The surface this nanobody covers on its target, a BolA family transcriptional regulator, combines a helical face, a neighboring strand and the loop between them. Everything said here about binding, structures and outcomes alike, is computed rather than measured.

Target sequence: MEYATRMRRKLTDALAPERLDIQDDSGRHAGHGGAHPEGETHFHVTIVSAAFAGKSRVERQRLVYDLLAQEMAERVHALGLTTLAPEEAR

Starting nanobody: QVQLQESGGGLVQAGGSLRLSCTTSGFTSNSILMSWFRQAPGEEREFVGEIRIDDDSTRYADSVKGRFTISRDNAKNTFYLQMNSLKTEDTAVYYCARLVVNPIPGGYLYQYDPWGQGTQVTVSS

Folding the sequences together gives this model.
């Protein structure tokens, strides 16, 4: 839970999301290279935030990756992202 | 398949400099950036820095800011890590890795693939 908690805090502080879902997918990758005994190596994160309005998909992904780069360097080997403006999530 | 090979590691005295190379067999259109990581014995792998493929912008871990510089030579398909003012704490195996992005249902997936084999840097006091 340590990495999920860190990511939730960082994303909440930076993006003030209307919706923030963090799913740990590490169980589906057990036995693959890069797996860690305590999990938290593979996540999918869904973010709905007004901060994404007017930004291209590439700009949104870069923004989120930059916020989470430390977690990617430490434990998170794969990060799936869904990044939506509120009008795209209706 | 894209392959990465690090070279240039060795033994250097504290305060010295060393340049590492990461040679790639090429890039795909979905390659986002190249990163340098390091791992000391008994420690978890640590981010050192990155360079974005599209605009050459760079970012560094706080522990190496101002001392390490990443650059590339597109003609040689090679990325460099210039390490200056080395400290004993910089002793580690250094890896390069490519960050790629692929579409998935409802979004995109970022992952490091591939990783290089690593090159040892040892900084003596």
């Amino acid at each position: 839970m340590e990495y999920a908690t860190r990511m939730r805090r960082k994303l909440t502080d930076a993006l003030a999301p209307e919706r923030l879902d963090i799913q740990d997918d590490s169980g589906r990758h057990a036995g693959h290279g890069g797996a860690h005994p305590e999990g938290e190596t593979h996540f999918h994160v869904t973010i709905v935030s007004a901060a994404f309005a007017g930004k291209s998909r590439v700009e949104r992904q870069r923004l989120v990756y930059d916020l989470l780069a430390q977690e990617m360097a430490e434990r998170v080997h794969a990060l799936g992202l869904t990044t939506l403006a509120p009008e795209e999530a209706r | 398949q894209v392959q990465l090979q690090e070279s240039g590691g060795g033994l250097v005295q504290a305060g010295g400099s060393l340049r590492l190379s990461c040679t790639t067999s090429g890039f795909t259109s979905n390659s986002i950036l190249m990163s340098w990581f390091r791992q000391a014995p008994g420690e978890e792998r640590e981010f050192v820095g990155e360079i974005r493929i599209d605009d050459d912008s760079t970012r560094y871990a706080d522990s190496v800011k101002g001392r390490f510089t990443i650059s590339r030579d597109n003609a040689k398909n090679t990325f460099y890590l210039q390490m200056n003012s080395l400290k004993t704490e910089d002793t580690a195996v250094y890896y390069c890795a490519r960050l790629v992005v692929n579409p998935i249902p409802g979004g995109y997936l970022y992952q490091y693939d591939p990783w290089g084999q690593g090159t040892q840097v040892t900084v003596s006091s």

Numbering runs sequentially along each chain, not by an antibody scheme. Each round mutates the running best, initially the starting nanobody.

Problem 1. In CDR3, G106 hydrogen-bonds through its backbone to target T82, while Y108 rests against target R57 and Q61 and pairs backbones with L81. What follows from G to K at position 106 and Y to P at position 108?

Solution. The predicted effect is strongly negative, and no reliable pose emerges. Proline lacks an amide hydrogen and may disrupt backbone pairing, though neither mutation is tested alone.

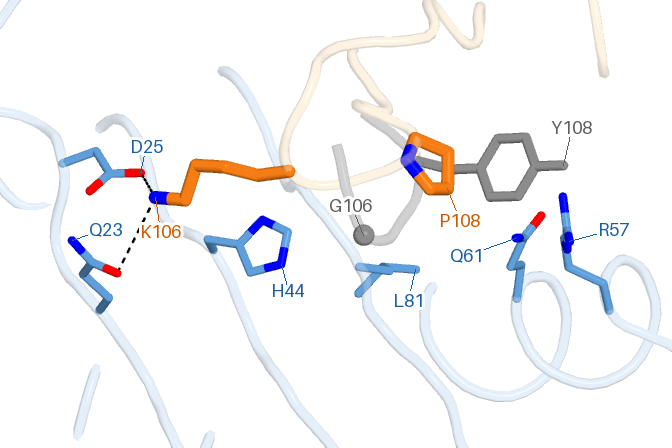
G to K at position 106 and Y to P at position 108 (old side chains gray, new orange) near target H44, R57, Q61 and L81 (blue). Only one of the repeated predictions is pictured each time, with dashes for its possible hydrogen bonds; only those that persist from model to model count as bonds in the text.

Problem 2. CDR3's Y110 contacts target Q61, Y65 and L81, hydrogen-bonds to Q61 and pairs backbones with L79. What does Y to T at position 110 do?

Solution. The predicted effect is roughly neutral. Threonine loses the ring's packing but keeps the bonds to Q61 and L79, which may suffice here. The running best retains tyrosine.

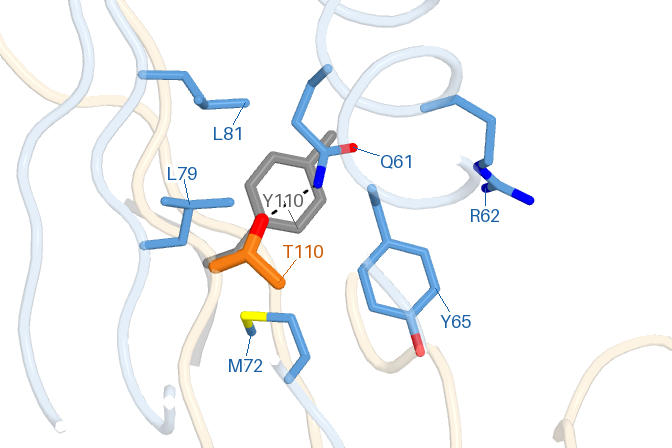
Y to T at position 110, with target Q61, Y65 and L79.

Problem 3. CDR2's D55 forms a salt bridge with target R62, and CDR3's L109 lies against target A78 and L79. How do D to W at position 55 and L to F at position 109 fare?

Solution. Their predicted effect is strongly negative. The binder cannot be placed confidently, perhaps partly because a charge pair gives way to bulk.

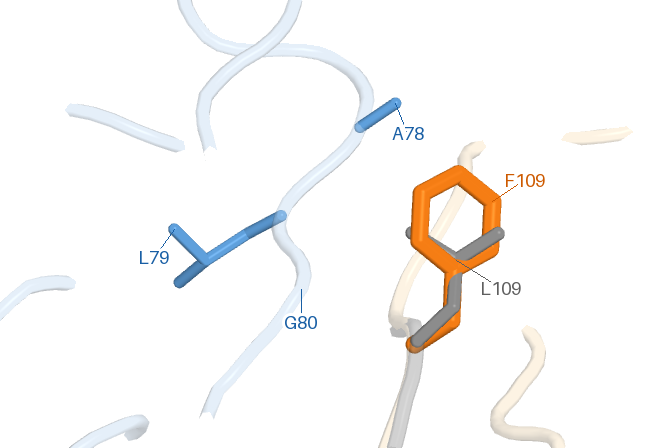
L to F at position 109, with target A78, L79 and G80.

Problem 4. CDR3's G107 only grazes target L81 and T82. What about G to N at position 107?

Solution. The prediction is sharply negative, with no dependable pose. The loop may need glycine's small size or backbone freedom.

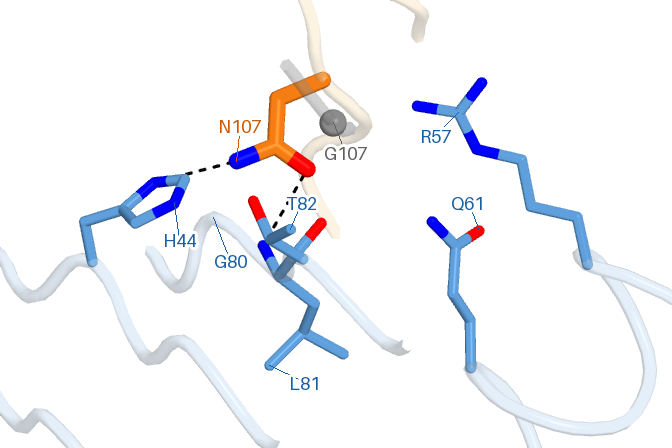
G to N at position 107, near target L81 and T82.

Problem 5. Binder Y108 leans on target R57 and Q61, and binder L109 on target A78 and L79. What comes of Y to E at position 108 with L to F at position 109?

Solution. A negative effect is predicted. Glutamate keeps only the backbone pairing with target L81, while phenylalanine touches leucine's partners. This round cannot separate their contributions.

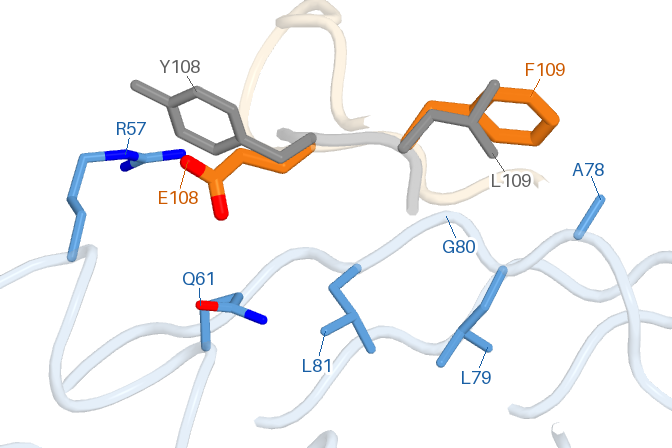
Y to E at position 108 and L to F at position 109, with target R57, Q61, A78 and L79.

Problem 6. Binder L109 meets the target strand at A78 and L79. What does L to Y at position 109 bring?

Solution. The predicted effect is about neutral, and leucine stays. Tyrosine also reaches target G80, and binder R59 bonds to target A69's backbone, but binder G106 loses its bond to T82. These changes may cancel.

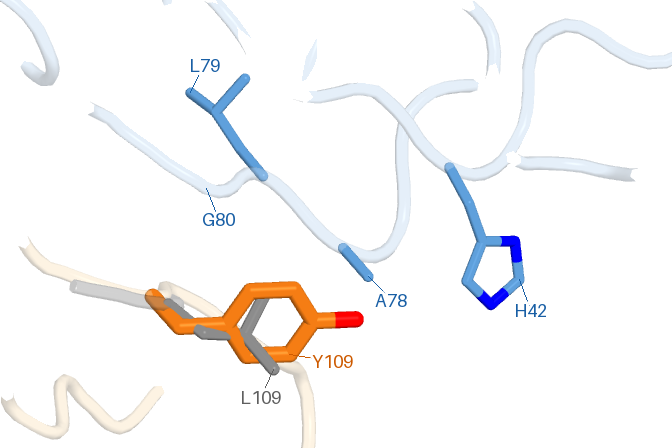
L to Y at position 109, beside target A78, L79 and G80.

Problem 7. CDR2's R52 presses against the like-charged target R62. What happens with R to D at position 52?

Solution. The predicted effect is negative. Despite its complementary charge, aspartate makes no lasting contact, probably because it is too short.

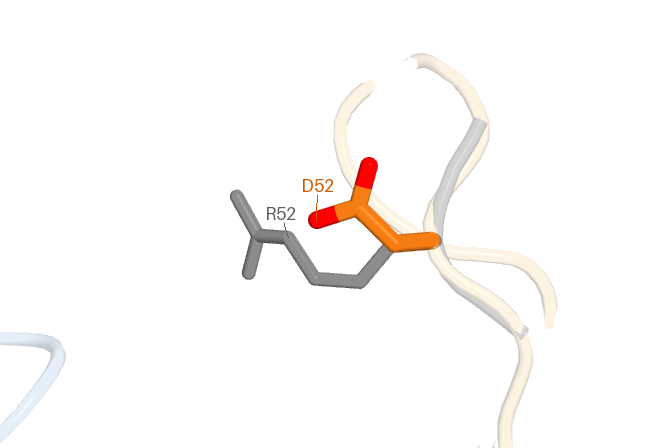
R to D at position 52, with the old binder overlaid on the new pose.

Problem 8. Binder L109 touches target A78 and L79. How does L to F at position 109 fare alone?

Solution. The prediction is negative. Phenylalanine keeps both contacts, but binder G106 and Q111 let go of target T82 and A78, respectively. The ring may shift the loop, though the contacts do not fully explain why tyrosine is tolerated.

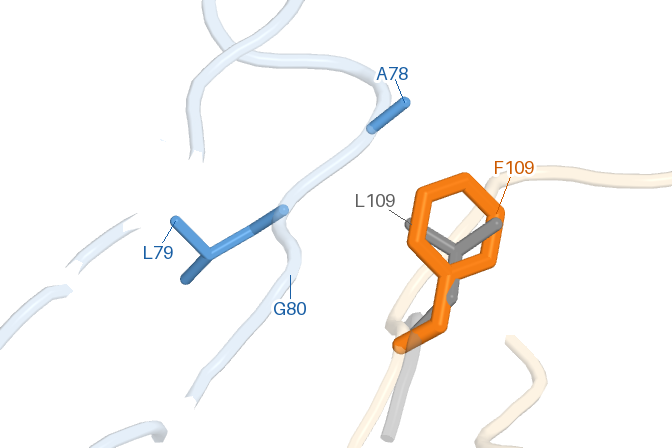
L to F at position 109, beside target A78, L79 and G80.

Problem 9. CDR3's L99 and Y110 both contact target Y65, and Y110 hydrogen-bonds to target Q61. What follows from L to D at position 99 and Y to F at position 110?

Solution. A large negative effect is predicted, without a trustworthy pose. Burying a charge, removing the hydroxyl, or both could be responsible.

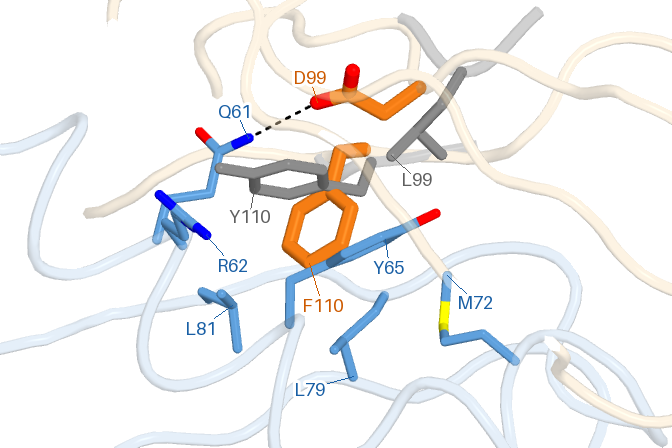
L to D at position 99 and Y to F at position 110, near target Q61, Y65 and M72.

Problem 10. Binder R52 touches target R62, and binder L109 touches target A78 and L79. What about R to N at position 52 with L to F at position 109?

Solution. The predicted effect is negative, and the pose is uncertain. Phenylalanine alone is already unfavorable, so asparagine's share is unclear.

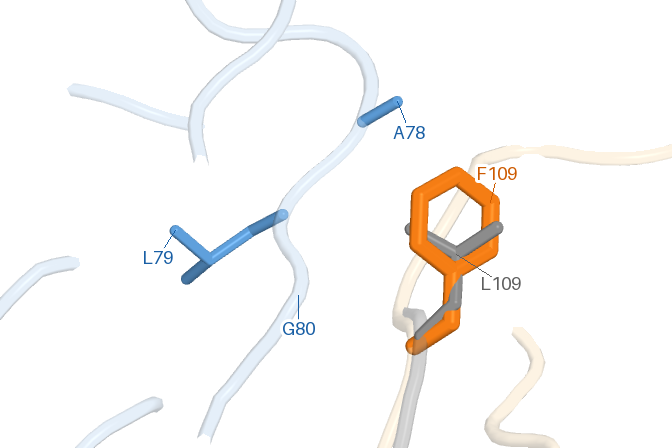
L to F at position 109, near target A78, L79 and G80.

Problem 11. Binder Y108 lies against target R57 and Q61 and pairs backbones with L81. What does Y to E at position 108 do alone?

Solution. The prediction is essentially neutral, and tyrosine stays. Glutamate keeps the pairing and both touches and hydrogen-bonds to Q61. The ring seems dispensable, which points to phenylalanine as the liability in round 5.

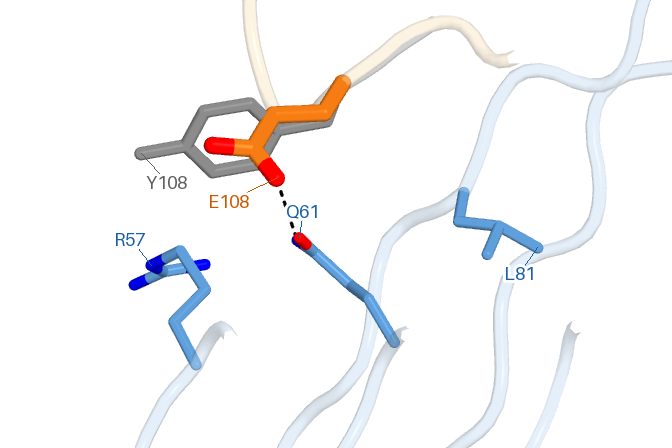
Y to E at position 108, with target R57, Q61 and L81.

Problem 12. CDR3's I104 brushes target H44 and G80, and binder G106 bonds to target T82. How do I to N at position 104 and G to H at position 106 fare?

Solution. Their predicted effect is negative. No reliable pose is available to explain it, though histidine might crowd the loop.

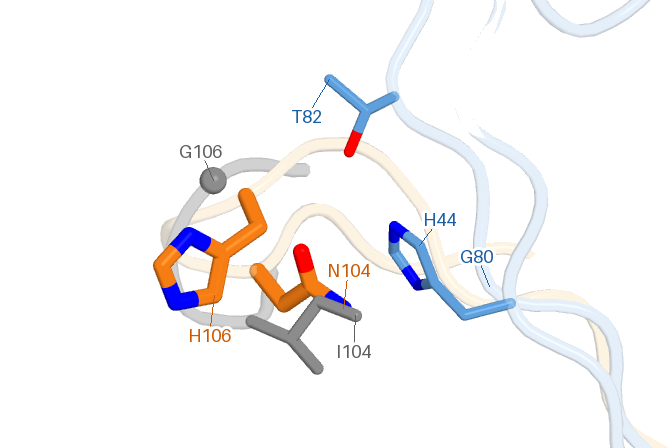
I to N at position 104 and G to H at position 106, near target H44, G80 and T82.

Problem 13. CDR2's E50 hydrogen-bonds to target Y65. What comes of E to G at position 50?

Solution. The predicted effect is positive, and this becomes the running best. Glycine makes no stable contact, but binder I32 now meets target Y65 and binder R59 meets target Q70, while binder L109 leaves A78. Removing a charged side chain may let the surfaces settle together.

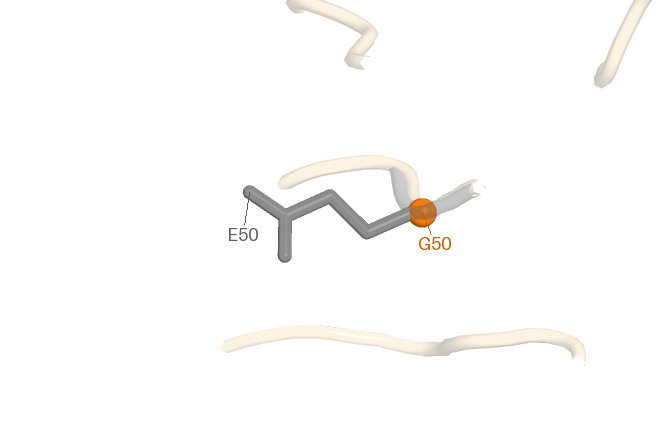
E to G at position 50, with the old binder overlaid on the new pose.

Problem 14. Binder Y110 still bonds to target Q61 and contacts Y65 and L81. What does Y to V at position 110 do?

Solution. The prediction is strongly negative. Valine keeps only the backbone pairing with target L79, and framework E44 loses its salt bridge to target R75. The similarly shaped threonine is tolerated, suggesting that the Q61 bond matters, although that round precedes the mutation at position 50.

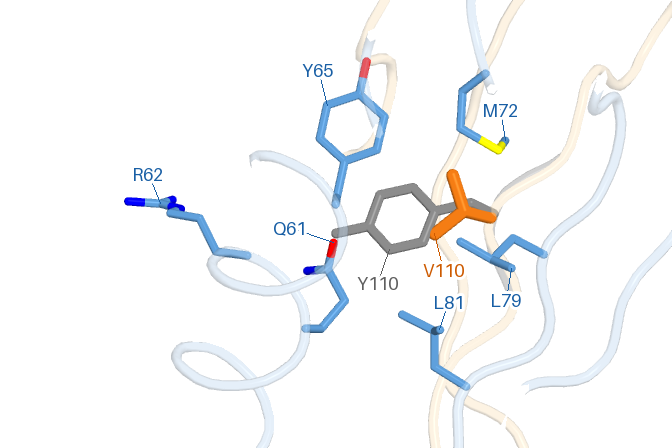
Y to V at position 110, with target Q61, Y65 and L79.

Problem 15. CDR1's I32 and CDR3's Y110 both rest against target Y65. What follows from I to R at position 32 and Y to H at position 110?

Solution. A strongly negative effect is predicted. Arginine finds no steady partner, and binder R59 leaves target Q70. Histidine loses target L81 but keeps the Q61 bond, so that bond apparently cannot rescue the pair.

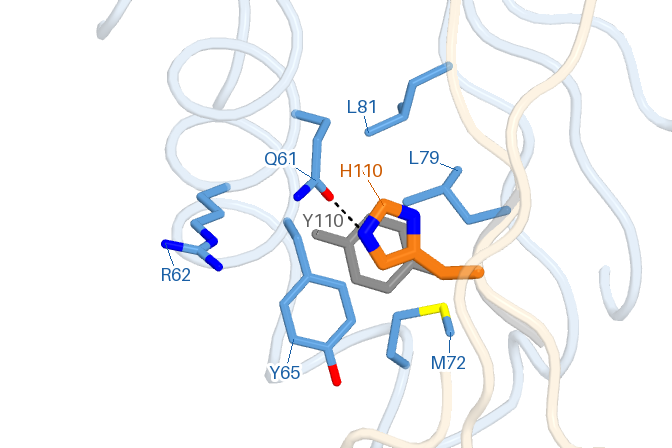
Y to H at position 110, with target Q61, Y65 and L81.

Problem 16. CDR2's D54 hardly reaches target R62, while binder Y110 bonds to target Q61. What about D to E at position 54 with Y to M at position 110?

Solution. The predicted effect is negative. Glutamate gains a salt bridge to R62, and methionine contacts target Y65, L79 and L81, but losing the Q61 bond may outweigh this.

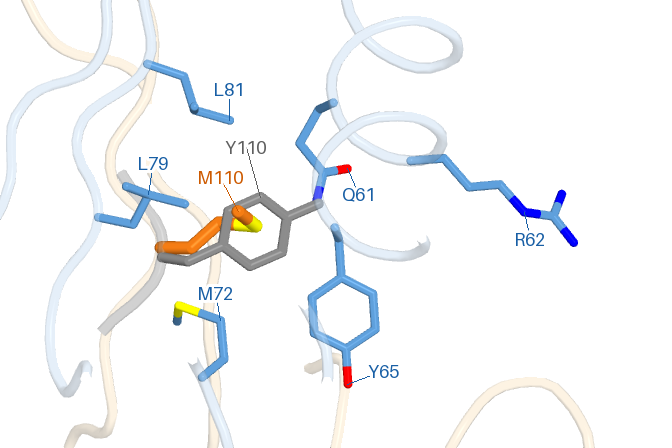
Y to M at position 110, with target Q61, Y65, L79 and L81.

Problem 17. Binder L99 now contacts target Y65 and M72, and binder G106 bonds to target T82. How do L to Y at position 99 and G to S at position 106 fare?

Solution. Their predicted effect is strongly positive, and both join the running best. Tyrosine keeps leucine's partners, adds target H77 and hydrogen-bonds to target V76's backbone, while serine preserves the T82 bond. A ring with a polar tip plausibly suits this junction of helix and loop, but neither mutation is isolated.

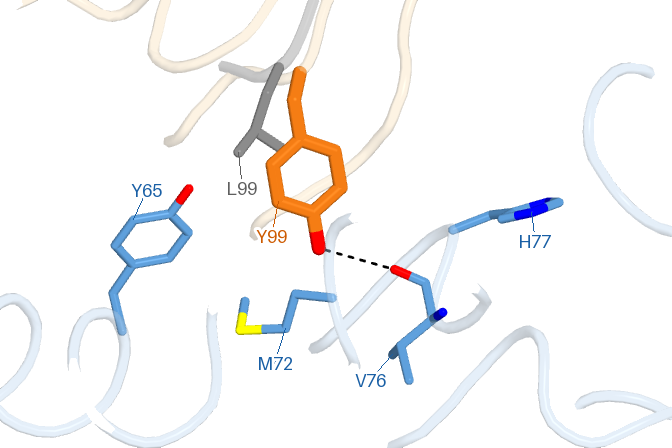
L to Y at position 99, with target Y65, M72, V76 and H77.

Problem 18. Binder Y110 bonds to target Q61 and contacts Y65, M72 and L79. CDR3's Y112 touches and hydrogen-bonds to target A73 and H77. What comes of Y to N at position 110 and Y to T at position 112?

Solution. The prediction is heavily negative, with no credible pose. Losing both rings probably strips away too much packing.

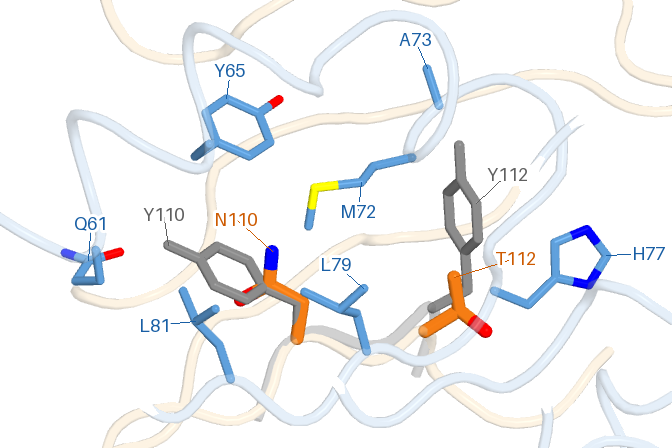
Y to N at position 110 and Y to T at position 112, overlaid on the earlier pose near target Q61, Y65, A73 and H77.

The overall best design comes from round 17 and carries G50, Y99 and S106. It is predicted to be far better than the start, with a confidently modelled interface.

Final nanobody: QVQLQESGGGLVQAGGSLRLSCTTSGFTSNSILMSWFRQAPGEEREFVGGIRIDDDSTRYADSVKGRFTISRDNAKNTFYLQMNSLKTEDTAVYYCARYVVNPIPSGYLYQYDPWGQGTQVTVSS

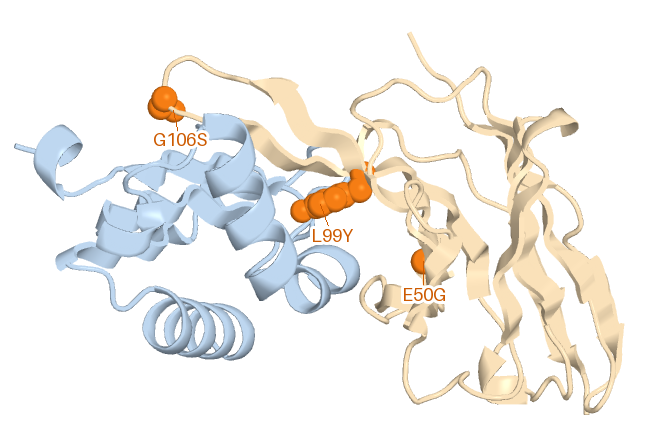
The final complex, with the target pale blue, the binder pale orange and the mutated side chains as orange spheres.

For this target, the predictions favor a CDR3 whose backbone bonds to target T82, L81, L79 and H77 through binder positions 106, 108, 110 and 112. They favor tyrosines at 99, 110 and 112, covering target Y65, M72, A73 and H77, with 110 also hydrogen-bonding to Q61. Elsewhere in the binder, they prefer glycine at 50 and 107 and arginine at 52, which finally pairs with target D66. Hydrophobic binder residues I32, L33, F37 and F47 add packing.

They disfavor phenylalanine at 109, valine at 110, aspartate at 52 and asparagine at 107. Judging only from paired mutations, proline at 108, bulk at 106 and charges at 32 or 99 also look best avoided.